Designing a nanobody against a CGNR zinc finger protein

The target was a zinc finger CGNR domain-containing protein from Streptosporangiales, or possibly one domain of it.

Target sequence: MSSSAELIRDFVNTYDVESDTDELASPADLALWLRERDLIGPRDRATDDDLHTAHVLRAALRAALRREGGDFPTLLLQVSTRTDGAPELVPSRSGVPGGLARIAAATIGAGWDRLKVCAEGTCQWAFIDSSKNRSRSWCSMRLCGNRTKTRAYRARKRGSRRLQVSNTDTV

Starting nanobody, numbered sequentially along the chain: QVQLVESGGGLVQPGGRLRLSCAASGFTFRIKFMQWYRQSPGTERELVAAISIGSGRTDYGDSVKGRFTISRDNAKTTVYLEMNSLKPEDTATYYCSAMAYGDEYWGRGTQVTVSS

The two are predicted to dock like this:
Amino acid sequence: MSSSAELIRDFVNTYDVESDTDELASPADLALWLRERDLIGPRDRATDDDLHTAHVLRAALRAALRREGGDFPTLLLQVSTRTDGAPELVPSRSGVPGGLARIAAATIGAGWDRLKVCAEGTCQWAFIDSSKNRSRSWCSMRLCGNRTKTRAYRARKRGSRRLQVSNTDTV
Amino acid sequence: QVQLVESGGGLVQPGGRLRLSCAASGFTFRIKFMQWYRQSPGTERELVAAISIGSGRTDYGDSVKGRFTISRDNAKTTVYLEMNSLKPEDTATYYCSAMAYGDEYWGRGTQVTVSS
């Protein structure tokens, strides 16, 4: 069973900004992805509207992880009582809308504060920062951190004093 | 079942060459990047080379720059490490790793021994 942070990480990473490729290209792709994670039943199908909602949710989650706020789609949750008596949020609807609502509800689960996107603007891959001081900024220092630092150095040599990180939402 | 299998290790004389392969199988989802690490007994694992599967962008550890080349064959889901001008200091177990979604996967390693 994946943790709440891992579910969000994996959902966001269905789109790779660097290569501009999307694992959720059709309603069937979305349904398969959700079913593999037990978020929908074996016969649940996705519609074109569901796919659109998934893409909007994914973009909103990526924006939220960049600390820029997101335009979240409407997803219906209700309060229920767990067997231990504690409240929990559960989907109000079955099927794919319910599966997407479960992804959105994961934002209030454990680990959100360690979930980040890579600070290299051309990358933006989501990762969980397990470092001691929550100080990790890139998915890979070798592939992304050095690239960002080299860009900042070159900008200072041209008289620019600003470190710029590309803010691209391509969903 | 997700699996990374290294091959191509062996015994070689100083100044020699080897080519390591790492074949990934069982991944039903995208691999973001793959890496080679190495470890000698009594030392910590050292990053050798990394490649982004989507873009092909690479980077290398300082001790191997100019001598080693990482490359990919996306159709075979395989990365390679071309090792030239090998030195006794390159003797180690070489491990392949892959990042998929954010989970890290590891192979069992392949031994490279450089000695006269």
């Amino acid at each position: 069973m994946s943790s709440s942070a891992e579910l969000i990480r994996d959902f966001v990473n269905t789109y790779d900004v660097e290569s501009d490729t999307d694992e959720l290209a059709s309603p069937a792709d979305l349904a398969l992805w959700l079913r593999e994670r037990d978020l929908i039943g074996p016969r649940d199908r996705a519609t074109d509207d569901d796919l659109h909602t998934a893409h909007v949710l994914r973009a909103a989650l990526r924006a939220a992880l960049r600390r820029e706020g997101g335009d979240f789609p409407t997803l219906l949750l209700q309060v229920s009582t767990r067997t231990d008596g504690a409240p929990e949020l559960v989907p109000s609807r079955s099927g794919v809308p319910g599966g997407l609502a479960r992804i959105a509800a994961a934002t209030i689960g454990a680990g959100w504060d360690r979930l980040k996107v890579c600070a290299e603007g051309t990358c933006q891959w989501a990762f969980i920062d397990s470092s001691k001081n929550r100080s990790r900024s890139w998915c890979s220092m070798r592939l992304c951190g050095n690239r960002t630092k080299t860009r900042a150095y070159r900008a200072r040599k041209r008289g620019s004093r600003r470190l710029q990180v590309s803010n691209t939402d391509t969903v | 079942q997700v699996q990374l299998v290294e091959s191509g290790g062996g015994l070689v004389q100083p100044g020699g060459r080897l080519r390591l392969s790492c074949a990934a199988s069982g991944f039903t989802f995208r691999i973001k990047f793959m890496q080679w690490y190495r470890q000698s007994p009594g030392t910590e694992r050292e990053l050798v080379a990394a490649i982004s599967i989507g873009s092909g962008r690479t980077d290398y550890g300082d001790s191997v720059k100019g001598r080693f080349t990482i490359s990919r064959d996306n159709a075979k889901t395989t990365v390679y490490l071309e090792m030239n001008s090998l030195k006794p200091e390159d003797t180690a177990t070489y491990y392949c790793s892959a990042m998929a979604y954010g989970d890290e996967y590891w192979g069992r390693g392949t031994q490279v021994t450089v000695s006269s």

All structures and outcomes described here are computed predictions, and none has been checked by experiment.

1. The first round changed the binder's I to F at position 51 in CDR2 and G to D at position 102 in CDR3. Predicted affinity fell sharply. I51 had only grazed target L143, while G102 lay at the edge of target R9, N13 and W125. The variant could not be placed reliably, so its contacts are unknown. A larger ring or a new charge may have been hard to accommodate, but the two effects cannot be separated. The starting design was kept.

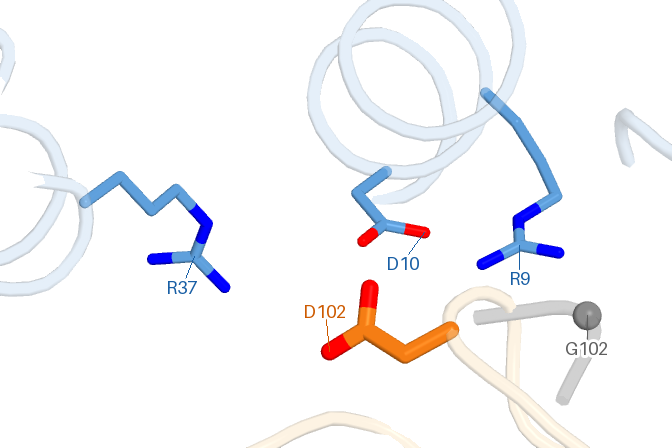
G to D at position 102, laid onto the earlier pose near target R9, D10 and R37, with the old side chain gray, the new one orange and target residues blue. These views use one predicted model apiece and draw its polar contacts as dashes; the discussion ignores those that don't recur across predictions.

2. Changing F to H at position 29 in CDR1 raised predicted affinity greatly. The phenylalanine had brushed target E23, and the histidine brushed both E23 and R37. Elsewhere, binder Y101 came to rest against target T14, and its backbone exchanged a hydrogen bond to target R9 for one to W125. A polar ring plausibly suits these charged surroundings better, and CDR3 may have settled more favorably, although the light contacts of H29 do not explain so large a gain. This became the best design so far.

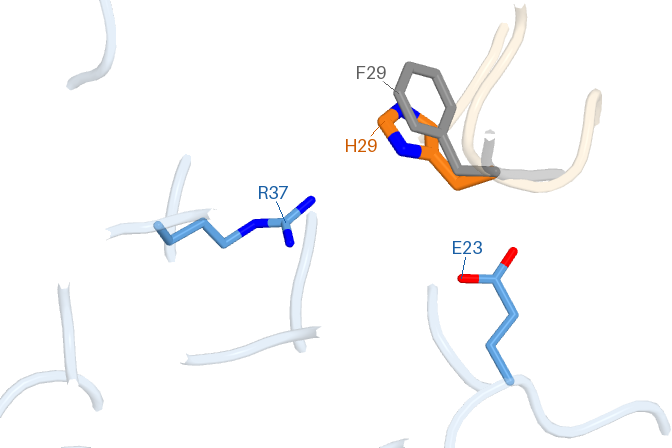
F to H at position 29, with target E23 and R37.

3. With T to L at position 58 in CDR2, predicted affinity was essentially unchanged. Both side chains made only glancing contact with target L143, so the added hydrophobic surface apparently had little to bury itself against. The edit was not carried forward.

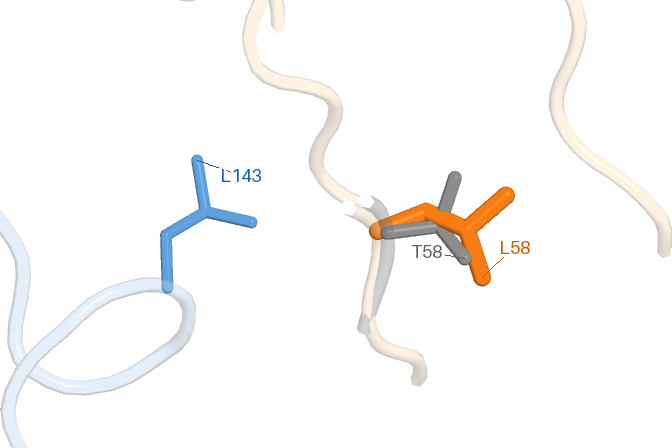
T to L at position 58, with target L143.

4. The edit G to R at position 54 in CDR2 was strongly disfavored by the calculation. Glycine had scarcely reached target S19, whereas arginine lay against D16 and S19, formed a salt bridge with D16 and hydrogen-bonded to T21. These contacts look complementary and do not account for the outcome. The cost may have lain in fitting a long side chain into the loop as it sat in this design. Glycine was retained.

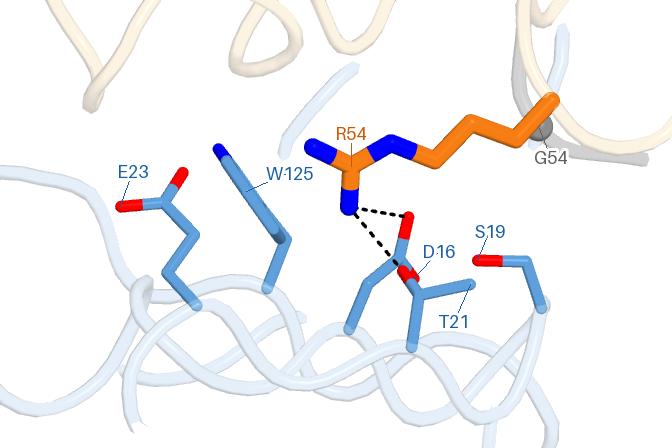
G to R at position 54, with target D16, S19, T21, E23 and W125.

5. This round combined G to R at position 54 with T to L at position 58, and predicted affinity decreased. R54 again formed a salt bridge with target D16, this time hydrogen-bonding to S19, while L58 stayed at the fringe of target L143. Binder D59 lost a hydrogen bond to target N146. The drop was smaller than with R54 alone, for no reason evident in the contacts, and the round 2 design remained the best so far.

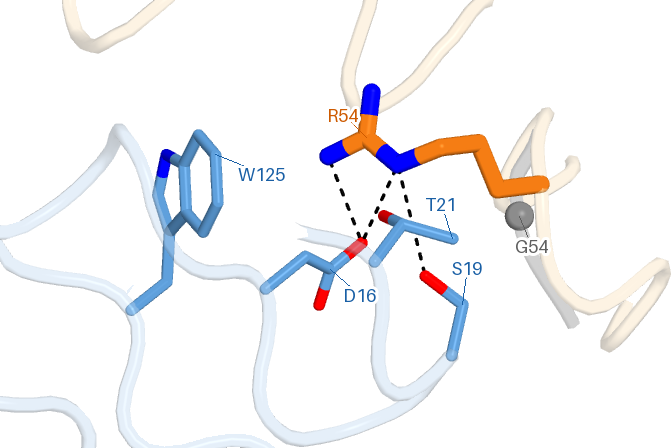
G to R at position 54, with target D16, S19, T21 and W125.

6. A variant with S to G at position 52 and R to L at position 57, both in CDR2, was predicted to bind much worse. S52 had hydrogen-bonded to target E18, and R57 had made a salt bridge with E18 and a hydrogen bond to the backbone of L143. Glycine and leucine side chains can do none of this, and binder S55 lost its hydrogen bond to E18 too. Leucine still touched target R147 and removed the like-charge pairing there, but that relief was probably outweighed by stripping polar partners from E18. Both edits were dropped.

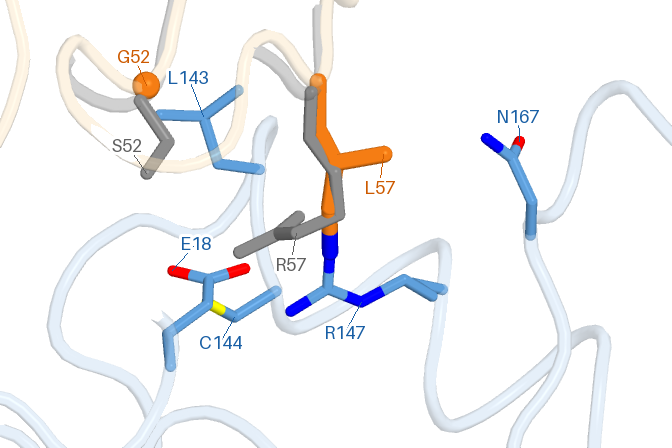
R to L at position 57 and S to G at position 52, with target E18, L143, C144, R147 and N167.

7. Next came R to N at position 30 in CDR1 and Y to K at position 101 in CDR3. Predicted affinity fell steeply, and no dependable binding mode emerged. R30 had rested against target E23, with a backbone hydrogen bond to it. Y101 had nestled among target D10, N13, T14 and E23, hydrogen-bonding to E23 and W33 and, through its backbone, to N13 and W125. Lysine might seem suited to the nearby acids, but it lacks tyrosine's flat ring and hydroxyl. Either edit could have contributed, and neither was kept.

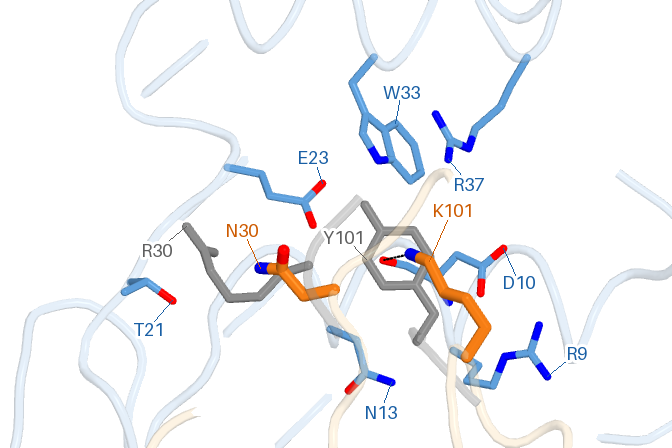
Y to K at position 101 and R to N at position 30, with target R9, D10, N13, T21, E23, W33 and R37.

8. The calculation heavily disfavored S to L at position 52 together with Y to H at position 101. The variant's placement was too uncertain to read contacts from. Leucine cannot supply the serine's hydrogen bond to target E18, and histidine is shorter than the tyrosine that reached target E23 and W33. Both parts of the interface may therefore have suffered, and the pair was discarded.

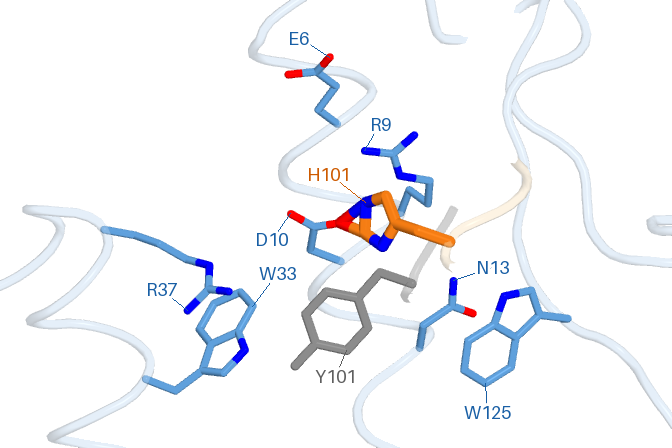
Y to H at position 101, with target E6, R9, D10, N13, W33, R37 and W125.

9. Made alone, Y to H at position 101 also caused a large decrease in predicted affinity. Histidine still touched target D10 and N13, and it found hydrogen bonds to D10 and, through its backbone, to R9. Gone were the tyrosine's bonds to target E23, W33, N13 and W125 and its contact with T14. This round isolated position 101, and it suggests that a smaller polar ring cannot span the site as tyrosine does. Y101 stayed.

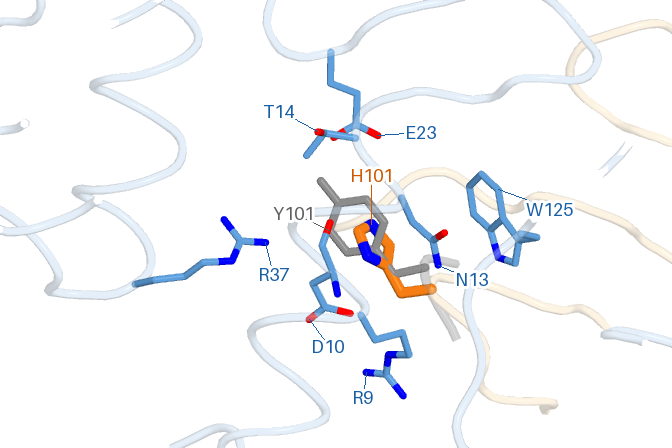
Y to H at position 101, with target R9, D10, N13, T14, E23, R37 and W125.

10. Predicted affinity rose with D to W at position 59 in CDR2 and A to V at position 100 in CDR3. D59 had touched target R142 and hydrogen-bonded to N146. W59 instead lay against target L143 and hydrogen-bonded to its backbone, a natural fit for a hydrophobic ring bearing an NH group. Neither residue at position 100 made lasting contact with the target. The binder also shifted: its F33 left target S140, and its R57 moved away from R147, trading the bond to L143 for one to T150. Tryptophan offers the more visible explanation, but an indirect effect of valine cannot be excluded. Both edits entered the best design so far.

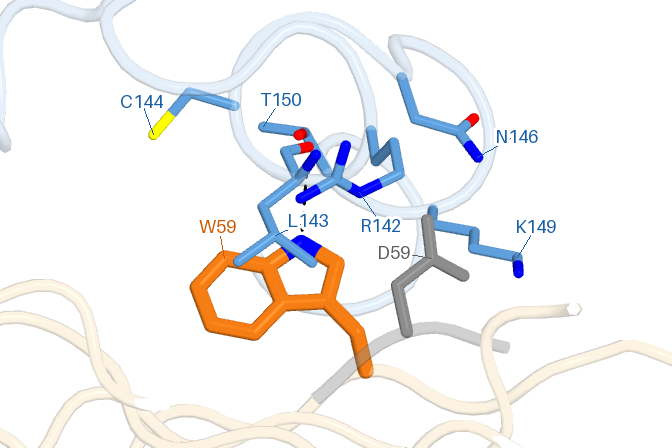
D to W at position 59, with target R142, L143, C144, N146, K149 and T150.

11. Pairing R to I at position 57 with Y to K at position 101 lowered predicted affinity sharply. The model found no convincing arrangement for the complex. Isoleucine cannot reproduce the hydrogen bond from R57 to target T150, and lysine again replaced the tyrosine that linked target N13, E23, W33 and W125. The tyrosine's loss is a plausible cause, though not isolated here. The round 10 design was retained.

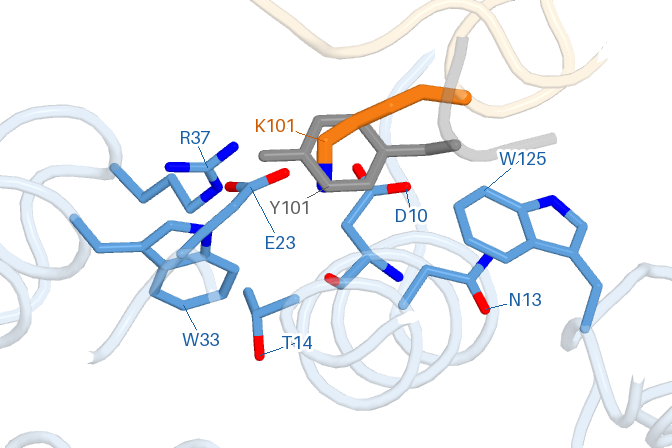
Y to K at position 101, with target D10, N13, T14, E23, W33, R37 and W125.

12. The edits R to K at position 57 and Y to F at position 101 gave a design predicted to bind far worse. Again the binding mode was unresolved. Lysine preserves the charge but has less reach than the arginine that bonded to target T150. Phenylalanine preserves the ring but lacks the hydroxyl for bonding to target E23 and W33. Even conservative substitutions were thus costly as a pair, and neither was adopted.

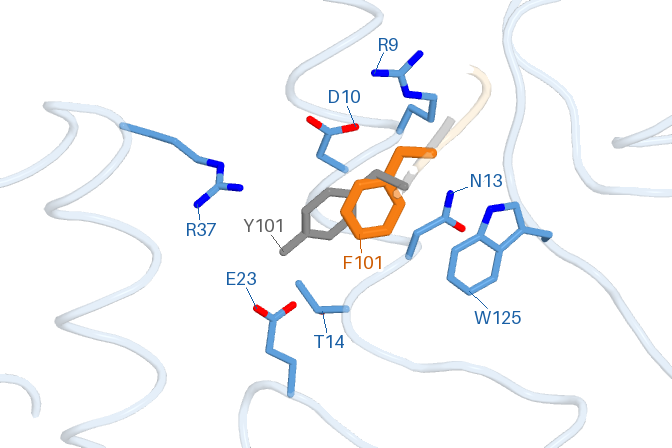
Y to F at position 101, laid onto the earlier pose, with target R9, D10, N13, T14, E23, R37 and W125.

13. G to R at position 54 and T to L at position 58 were made again, now in the design carrying W59 and V100, and predicted affinity increased. Where glycine had just skirted target S19, R54 formed a salt bridge with D16 and hydrogen-bonded to both S19 and T21. L58 lightly touched target V165, whereas T58 had no lasting contact. The binder shifted, its R57 lost the bond to target T150, and its R30 gained salt bridges with target E23 and E36 while approaching the positive R37. Since the same pair was disfavored in round 5, the round 10 edits probably allowed an orientation that accommodated it better. This became the best design so far.

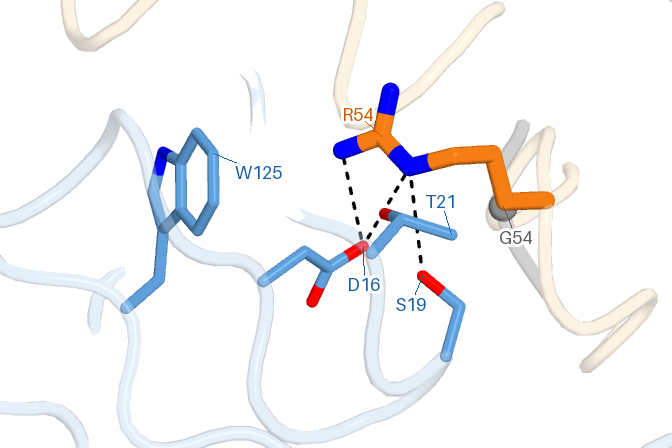
G to R at position 54, with target D16, S19, T21 and W125.

14. Changing R to M at position 30 and S to D at position 55 in CDR2 was strongly disfavored by the calculation. The variant had no trustworthy placement. Methionine would avoid repulsion from target R37 but forfeit the salt bridges to E23 and E36. Aspartate would put a negative charge where serine had hydrogen-bonded to the negative target E18. Either could explain the result, and both were rejected.

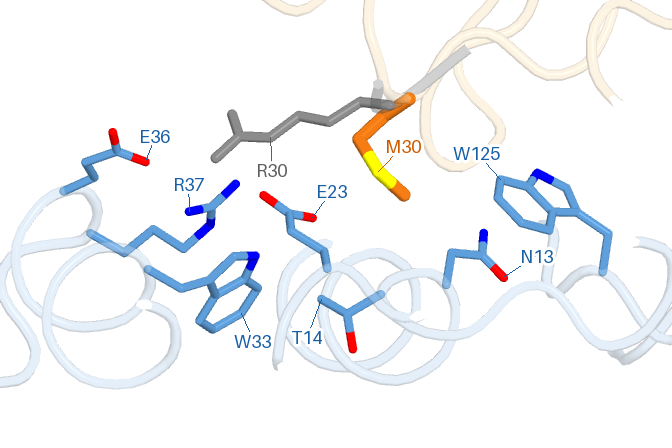
R to M at position 30, with target N13, T14, E23, W33, E36, R37 and W125.

15. After F to L at position 33 in CDR1 and G to V at position 56 in CDR2, predicted affinity fell a long way. F33 had covered target C139 and L143, and G56 had made no persistent contact. With the variant's position uncertain, one can only infer that leucine covered this patch less well or that valine strained the loop. Neither edit was kept.

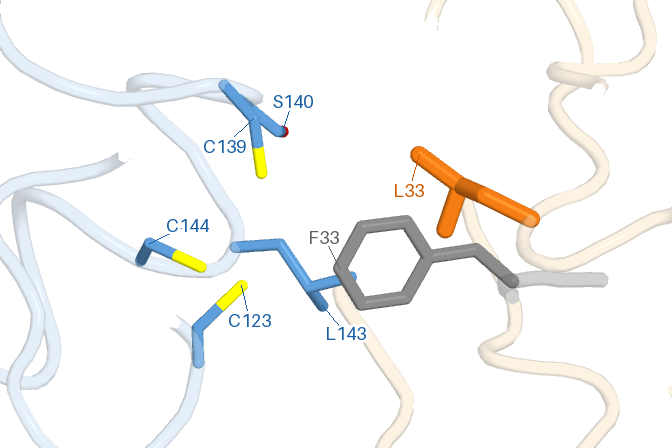
F to L at position 33, with target C123, C139, S140, L143 and C144.

The best design overall came from round 13. It carried H29, R54, L58, W59 and V100, had a confidently modelled interface, and was predicted to bind far better than the starting nanobody.

Final sequence: QVQLVESGGGLVQPGGRLRLSCAASGFTHRIKFMQWYRQSPGTERELVAAISIRSGRLWYGDSVKGRFTISRDNAKTTVYLEMNSLKPEDTATYYCSAMVYGDEYWGRGTQVTVSS

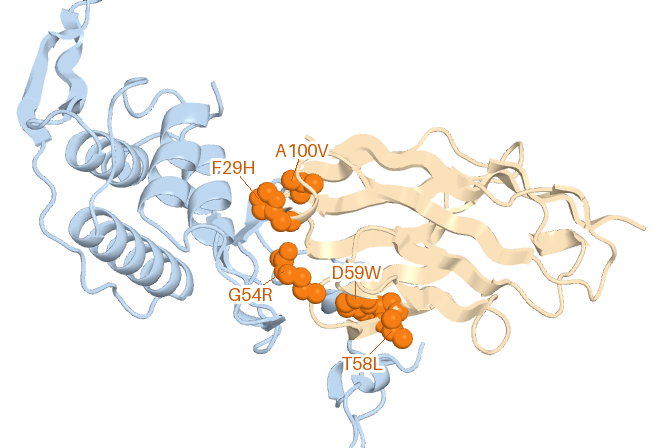
The whole final complex, with the target pale blue, the binder pale orange and the side chains that differ from the start as orange spheres.

Against this target, the predictions favor keeping tyrosine at binder position 101, with its ring against target D10 and N13 and its hydroxyl able to reach E23 and W33. Histidine there was disfavored on its own, and lysine and phenylalanine in combination with other edits. The target's acidic surface is best met with donors and positive charges: binder K32, S52, S55 and R57 around target E18, and H29 and R30 beside E23, with R30 also reaching E36. Binder R54 suits target D16, S19 and T21, but was favored only alongside L58, W59 and V100.

Around target L143, the predictions favor hydrophobic cover from binder F33 and W59, supported by L47 and A50. They argue against removing the donors around target E18, placing an acid beside it, or shrinking the binder's aromatic residues at positions 33 and 101, although most of that evidence comes from paired edits. They also show that an attractive new contact does not guarantee a predicted gain, and that an edit disfavored in one design can be worth revisiting once the binder has shifted.